A helical tyrosine is the landmark of this site, sitting between a patch of methionines and an acidic edge on the target, an HPt domain-containing protein from Spirosoma. The binder was a nanobody. Every structure and binding outcome here was predicted by computer, and none was measured.

Target sequence: MTNVARELRVTGAGGGDPTERYQLLDIQFLTELYGDDKEYAACMLETFVDSVLPEFAVIHEQIQAQRWADVHPAIHKLRPTVLMVGLTHLEASLILLESLLFKQDQADRINAIWQDFYTTLQSQHPLLEAEWQRYLTTPNL

Starting nanobody: DVQLQASGGGSVQAGGSLRLSCVASQNISDMPIVGWYRQVPGSQRERVALIIYDKARAAGSVEGRFTISRDNAKNSIYLQMNNLKPEDSAVYYCRAIASGDYWGQGTQVTVSS

The two are predicted to dock like this:
Amino acid sequence: MTNVARELRVTGAGGGDPTERYQLLDIQFLTELYGDDKEYAACMLETFVDSVLPEFAVIHEQIQAQRWADVHPAIHKLRPTVLMVGLTHLEASLILLESLLFKQDQADRINAIWQDFYTTLQSQHPLLEAEWQRYLTTPNL
Amino acid sequence: DVQLQASGGGSVQAGGSLRLSCVASQNISDMPIVGWYRQVPGSQRERVALIIYDKARAAGSVEGRFTISRDNAKNSIYLQMNNLKPEDSAVYYCRAIASGDYWGQGTQVTVSS
């Protein structure tokens, strides 16, 4: 082992604030989904960043262009992918968007709900990264 | 509403093999999260294997012995179980997460010493 690995182990033993909670991540759901397999969870976070986040940008452009036929299947597919990274609180917005895409003349509502969702996700990115790092390095006990 | 129909359970001698099947009532190509879980009475359900997107993962307790797969054309999810042990005896449930979180009815696997 290197001196860096030994030092990290020591500093990691200091722990964090015991009253600190997860604000974004649904830890109960992630624990049910991944169990103790933090390596697989890390792989899924990488998949989300590499494959799912670019889909958010594509959906954003499709909504701006009002390409509803392309938007609906993309929202349908996107909905469960937020669950794999523990963002279960976002499901309601995606359910509502999907329901509006079946209705005529909903462009303003779709744009408003999507813009709030997309802006919120972007603004929360640093906290999401911090909570994921904490989740991946904290035992589930 | 998606319905999952699990089958392929049964009794087998230790060291034997079984293949579990789970047929969905709807197209599963849009279901990025599928898996198998198992439960012994009095215990919580235990993750056995998952496919999330194109990445399959078996739980450590069954790694190298169990393989999850899916066939989207047949709307089916499979669990190939090899080198079965008595501790693998349980009810096995398939799961799919899509527009909702759906569970199969379970199929009993019993492994005798």
């Amino acid at each position: 082992m290197t001196n860096v690995a030994r030092e990290l182990r020591v500093t990691g033993a200091g722990g964090g604030d015991p009253t600190e909670r997860y604000q974004l991540l649904d830890i109960q759901f992630l624990t049910e989904l991944y169990g103790d397999d933090k390596e697989y969870a890390a792989c899924m976070l990488e998949t989300f960043v590499d494959s799912v986040l670019p889909e958010f940008a594509v959906i954003h452009e499709q909504i701006q262009a009002q390409r509803w036929a392309d938007v609906h299947p993309a929202i349908h597919k996107l909905r469960p992918t937020v669950l794999m990274v523990g963002l279960t609180h976002l499901e309601a917005s995606l359910i509502l968007l999907e329901s509006l895409l079946f209705k005529q003349d909903q462009a303003d509502r779709i744009n408003a709900i999507w813009q709030d969702f997309y802006t919120t996700l972007q603004s929360q990115h640093p906290l999401l990264e911090a909570e994921w790092q904490r989740y991946l390095t904290t035992p589930n006990l | 509403d998606v319905q999952l129909q699990a089958s392929g359970g049964g009794s087998v001698q230790a060291g034997g093999s079984l293949r579990l099947s789970c047929v969905a009532s709807q197209n599963i190509s849009d279901m990025p999260i599928v898996g198998w879980y198992r439960q012994v009475p009095g215990s919580q359900r235990e993750r056995v294997a998952l496919i999330i997107y194109d990445k399959a993962r078996a739980a450590g307790s069954v790694e190298g012995r169990f393989t999850i797969s899916r066939d989207n054309a047949k709307n089916s999810i499979y669990l190939q179980m090899n080198n079965l042990k008595p501790e693998d005896s349980a009810v096995y449930y398939c799961r799919a997460i899509a527009s909702g979180d759906y569970w199969g009815q379970g199929t009993q696997v019993t492994v005798s010493s």

Numbering is sequential along each chain, with no antibody scheme applied. That tyrosine is the target's Y40, and the nanobody's CDR2 initially lay against it, with CDR1 near the target's H76 and P80, and CDR3 near its F29, E32 and R79. Each mutant was built on and compared with the reference, meaning the best design up to that point.

Following A56→P in CDR2, the nanobody was predicted to bind about as tightly as the reference. Alanine had only grazed the target's Y40, and proline made no consistent contact. Binder I52 also lost touch with the target's M84, at no evident cost. The edit was not kept.

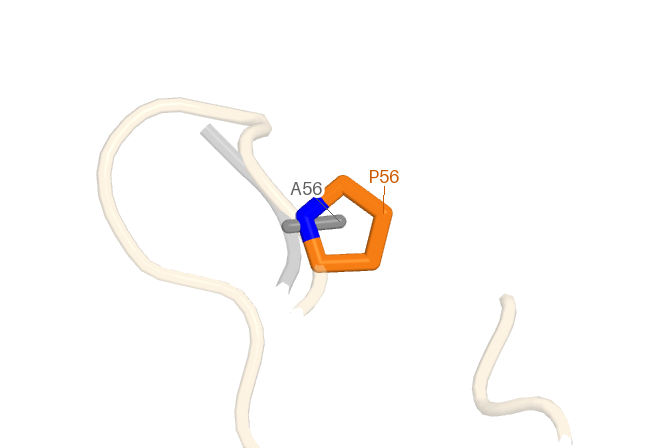
A56→P, with no target residue near enough to draw; close-ups show the old side chain in gray, the new one in orange and target residues in blue. In every panel, a dashed line is a polar contact in that particular model; only those that persist from model to model count as bonds in the text.

The computed effect of D30→I in CDR1 was favorable. Both side chains rested against the target's H76, so the partner stayed the same while the chemistry changed. Isoleucine probably covered the ring without the cost of pulling a carboxylate partly out of water. This mutant became the reference.

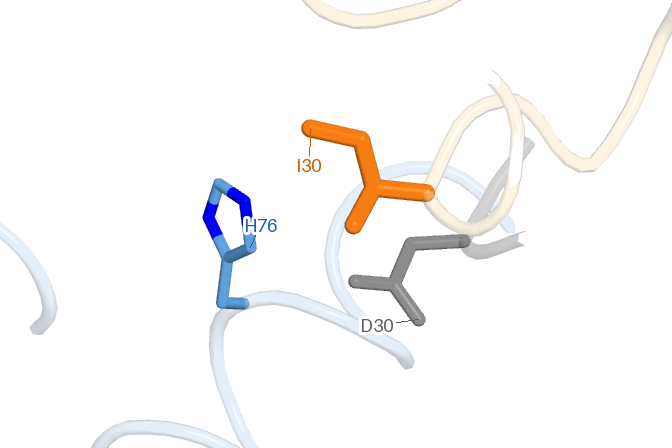
D30→I beside the target's H76.

P32→V, also in CDR1, favored binding in the model. Proline had packed against the target's P80, and valine kept that contact while reaching T81 as well. Its branched, nonpolar side chain seems to have fitted this stretch of helix more closely. The edit was carried forward.

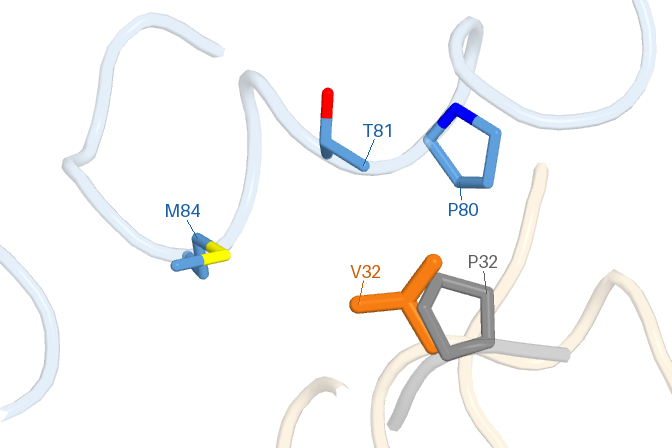
P32→V with the target's P80, T81 and M84.

With S99→T in CDR3, predicted binding stayed about level. Serine had brushed the target's R79 and E91, whereas threonine hydrogen-bonded to R79. An exposed hydrogen bond often just replaces one to water, which may be why it bought nothing. The reference stood.

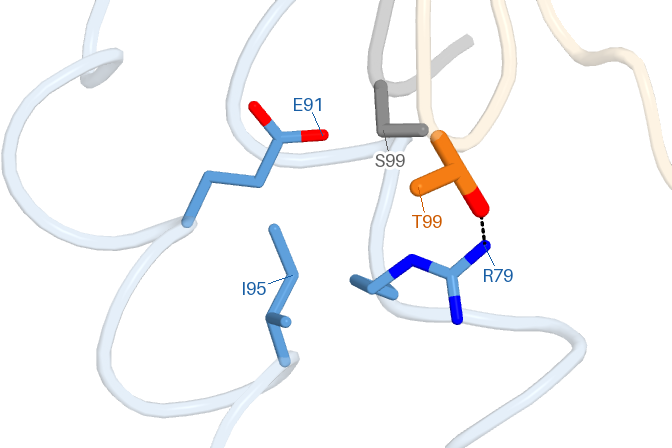
S99→T near the target's R79, E91 and I95.

For I52→A in CDR2, the modelled effect was unfavorable. Isoleucine had nestled among the target's L33, Y34, Y40, M44 and M84. Alanine retained the backbone hydrogen bond to Y40 but packed only against M44. Binder I33 and L50 picked up M84 and Y34 respectively, apparently too little to make up for the emptied hydrophobic pocket. The edit was dropped.

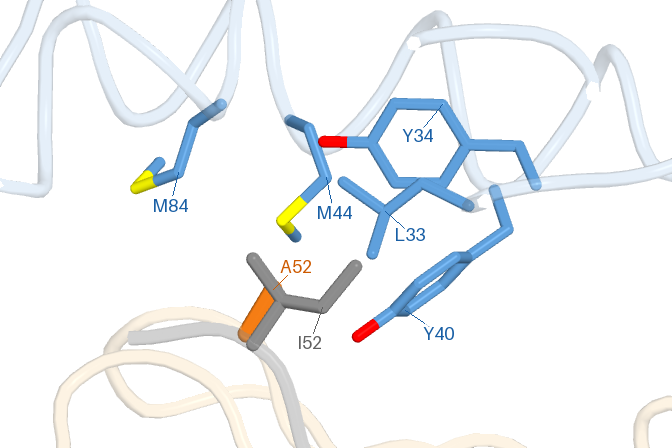
I52→A among the target's L33, Y34, Y40, M44 and M84.

Together, R57→Y in CDR2 and I97→L in CDR3 strongly disfavored predicted binding. Arginine had lain against the target's Y40 and formed salt bridges with D37 and E39. The pose shifted, leaving tyrosine by the target's C43, E46 and T47, while binder position 97 traded F29 for M84. Losing the charge pairing is a plausible cause, but neither edit was tested alone. Both were discarded.

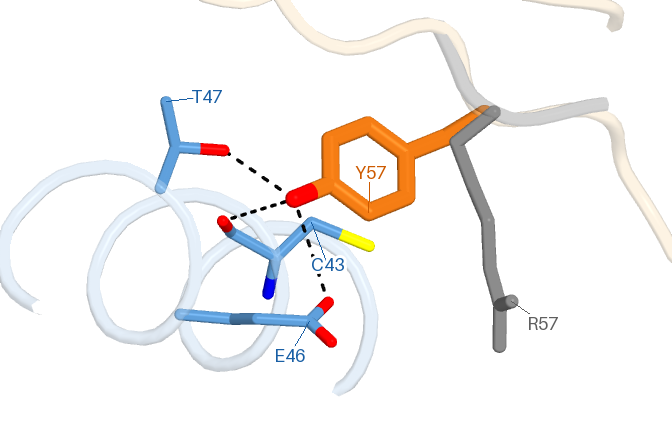
R57→Y with the target's C43, E46 and T47, the old binder overlaid on the new pose.

After I33→F in CDR1, the nanobody was expected to bind far less tightly. Isoleucine had touched the target's F29 and L33, and phenylalanine added L83 and M84. The contacts alone don't explain the drop, though a rigid ring may have crowded the space. The reference kept I33.

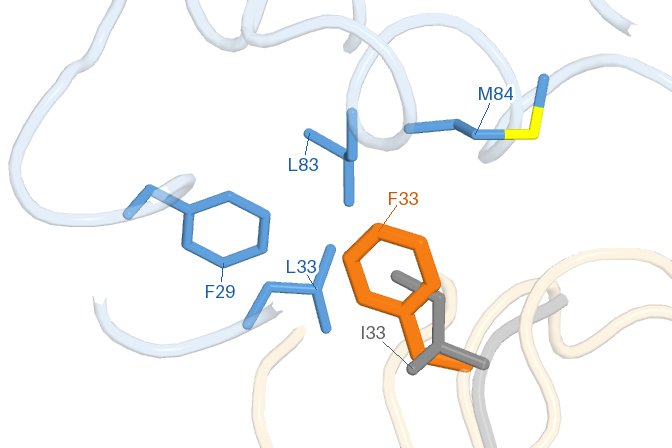
I33→F with the target's F29, L33, L83 and M84.

The computed effect of V32→F in CDR1 plus A98→S in CDR3 was unfavorable. Phenylalanine kept valine's contacts with the target's P80 and T81 and added M84, while serine, like alanine, only skimmed the surface. Binder framework residue R47 stopped packing against the target's Y34. The loss could not be pinned on either edit, and neither was kept.

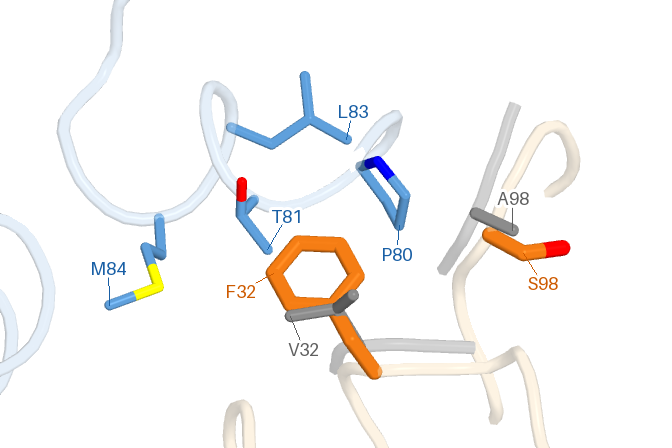
V32→F and A98→S with the target's P80, T81, L83 and M84.

Y53→N in CDR2, paired with A98→S, heavily disfavored binding in the model. Tyrosine had spread across the target's T47, S51, V52, T81 and M84 and hydrogen-bonded to E55. The short, polar asparagine held only T47 and M84. With position 98 still peripheral, the missing ring looks the likelier cause, although it was not isolated. The pair was rejected.

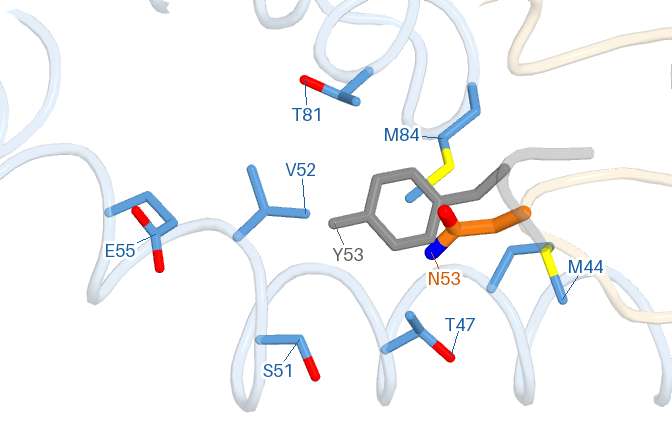
Y53→N with target residues including T47, S51, V52, E55, T81 and M84.

Following V32→W, the nanobody was predicted to bind about as well as the reference. Tryptophan gave up valine's packing on the target's P80 and T81, merely grazing P80. Binder I30 also lost the target's H76, and binder Y53 its bond to E55. The contacts don't explain why this was tolerated, but bulk at position 32 was evidently not always harmful. Valine stayed.

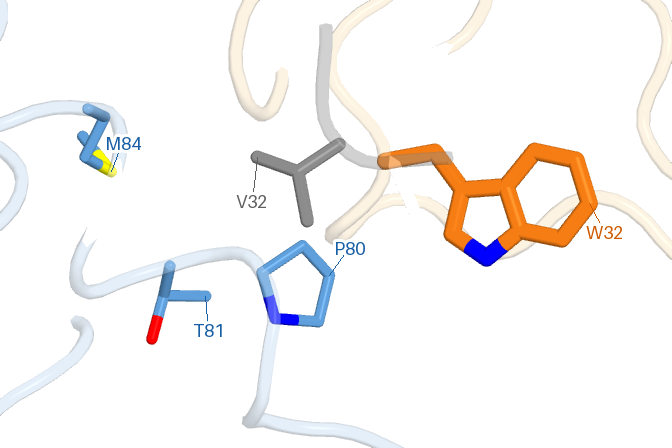
V32→W near the target's P80, T81 and M84.

The modelled effect of I51→E with D54→G, both in CDR2, was favorable. Position 51 just brushed the target's Y40 before and after, and position 54 had no lasting contact in either form. Nearby, binder K55 gained packing against the target's T47. Glycine may have let the loop settle differently, but the credit belongs to the pair. This mutant became the reference.

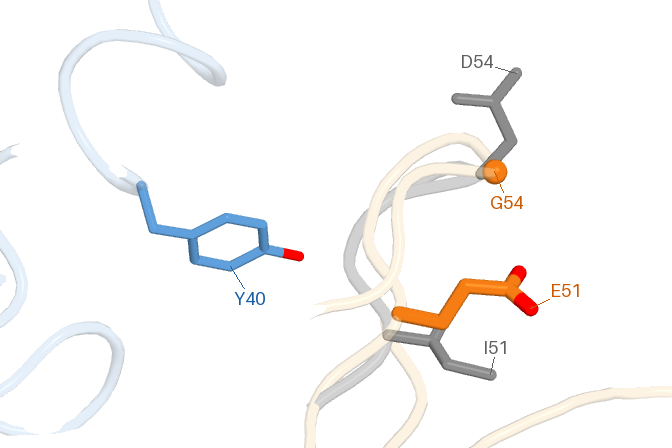
I51→E and D54→G with the target's Y40.

I30→D in CDR1 with Y53→F in CDR2 disfavored predicted binding. Isoleucine had by then been touching the target's H76 and K77, and aspartate kept only H76. Phenylalanine preserved tyrosine's packing but had no hydroxyl to offer the target's E55. Since the first edit undid an earlier gain, the hydroxyl's own worth remained uncertain. Neither edit was retained.

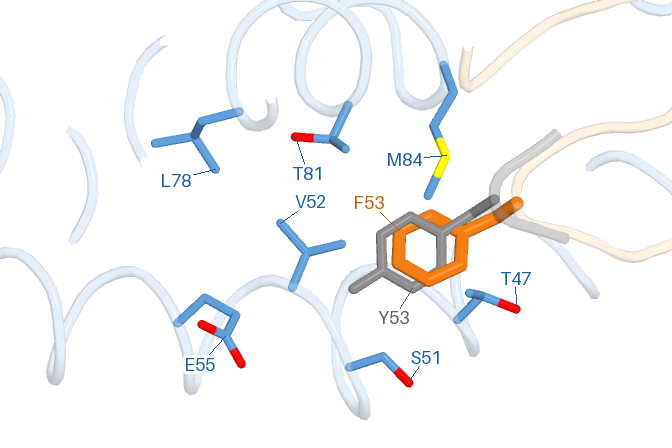
Y53→F with target residues including T47, S51, V52, E55, T81 and M84.

With I33→T in CDR1 and I52→L in CDR2, the nanobody was expected to bind much more weakly. The pose moved, and position 33 swapped the target's M84 for a hydrogen bond and packing with Y40. Leucine lay against the target's C43, M44 and T47, without isoleucine's pocket or its backbone bond to Y40. Altered branching, added polarity or both could have unseated the binder. Both edits were dropped.

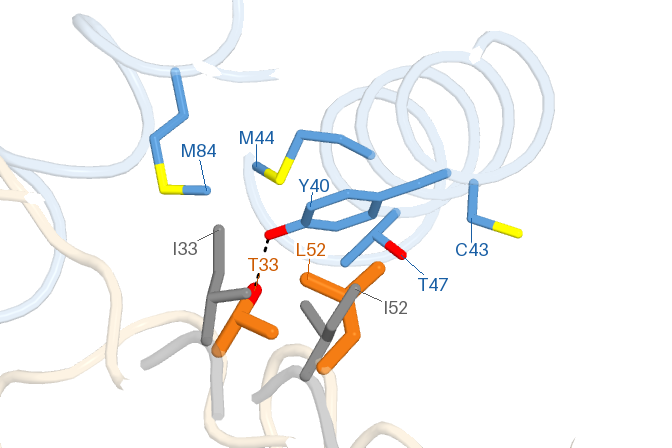
I52→L and I33→T with the target's Y40, C43, M44, T47 and M84, the old binder overlaid on the new pose.

For A98→Y in CDR3, the computed effect was essentially nil. Alanine had made glancing contact with the target's R79, P80 and E91. Tyrosine packed against H76 and R79 and hydrogen-bonded to H76, yet contacts on this probably exposed rim brought no clear advantage. The reference was unchanged.

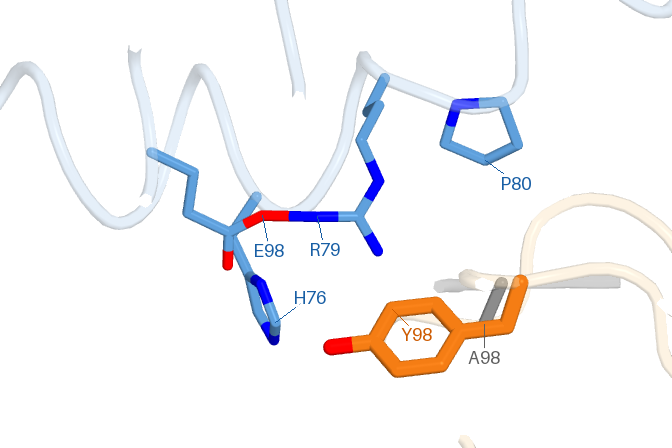
A98→Y with the target's H76, R79, P80 and E98.

I52→M in CDR2 disfavored binding in the prediction. Methionine still reached the target's L33, Y34, Y40 and M44, but lost M84 and the backbone hydrogen bond to Y40. Hydrophobicity alone seems to have been insufficient, with isoleucine's stiffer, branched shape suiting the pocket better. The edit was not adopted.

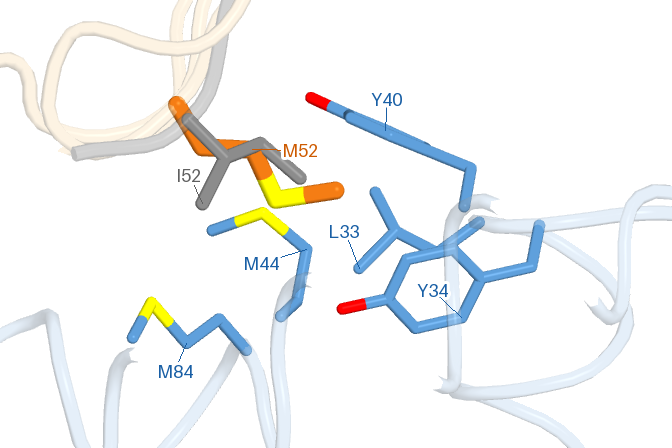
I52→M among the target's L33, Y34, Y40, M44 and M84.

After R95→Y in CDR3, the nanobody was predicted to bind less tightly. Arginine had formed a salt bridge with the target's E32, and the neutral tyrosine found no stable partner. That lost pairing is the simplest explanation, and arginine stayed.

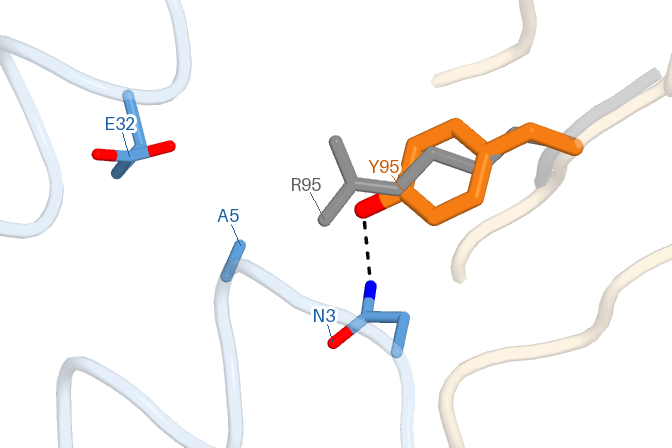
R95→Y with the target's N3, A5 and E32.

The best design overall carried D30→I, P32→V, I51→E and D54→G. It was predicted to bind far better than the starting nanobody, with a confidently modelled interface.

Final nanobody: DVQLQASGGGSVQAGGSLRLSCVASQNISIMVIVGWYRQVPGSQRERVALEIYGKARAAGSVEGRFTISRDNAKNSIYLQMNNLKPEDSAVYYCRAIASGDYWGQGTQVTVSS

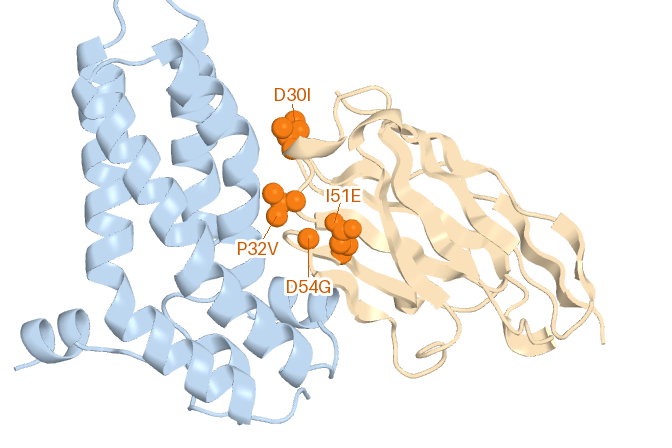
The whole final complex, with the target in pale blue, the binder in pale orange and side chains that differ from the start as orange spheres.

For this target, the predictions favor a well-fitted hydrophobic center. Binder position 52 did best as isoleucine, filling the pocket formed by the target's L33, Y34, Y40, M44 and M84, with binder L50 and K55 also contacting Y40. Beside it, they favor isoleucine at binder position 33 and probably tyrosine at 53, whose ring covered the target's T47, V52 and T81 and whose hydroxyl reached E55.

Around that center, they favor nonpolar CDR1 side chains, with binder I30 on the target's H76 and K77, and V32 on P80 and T81. The acidic edge appears to want positive charge: binder R95 for the target's E32 and, on less direct evidence, R57 for D37 and E39. In CDR2, E51 and G54 were favored as a pair.

The predictions argue against shrinking or reshaping binder I52, putting phenylalanine at 33, returning aspartate to 30, or giving up those salt bridges. Extra contacts from binder positions 98 and 99 brought no predicted gain, so fit at the center and charge pairing at the edge look more valuable than simply touching more of the target.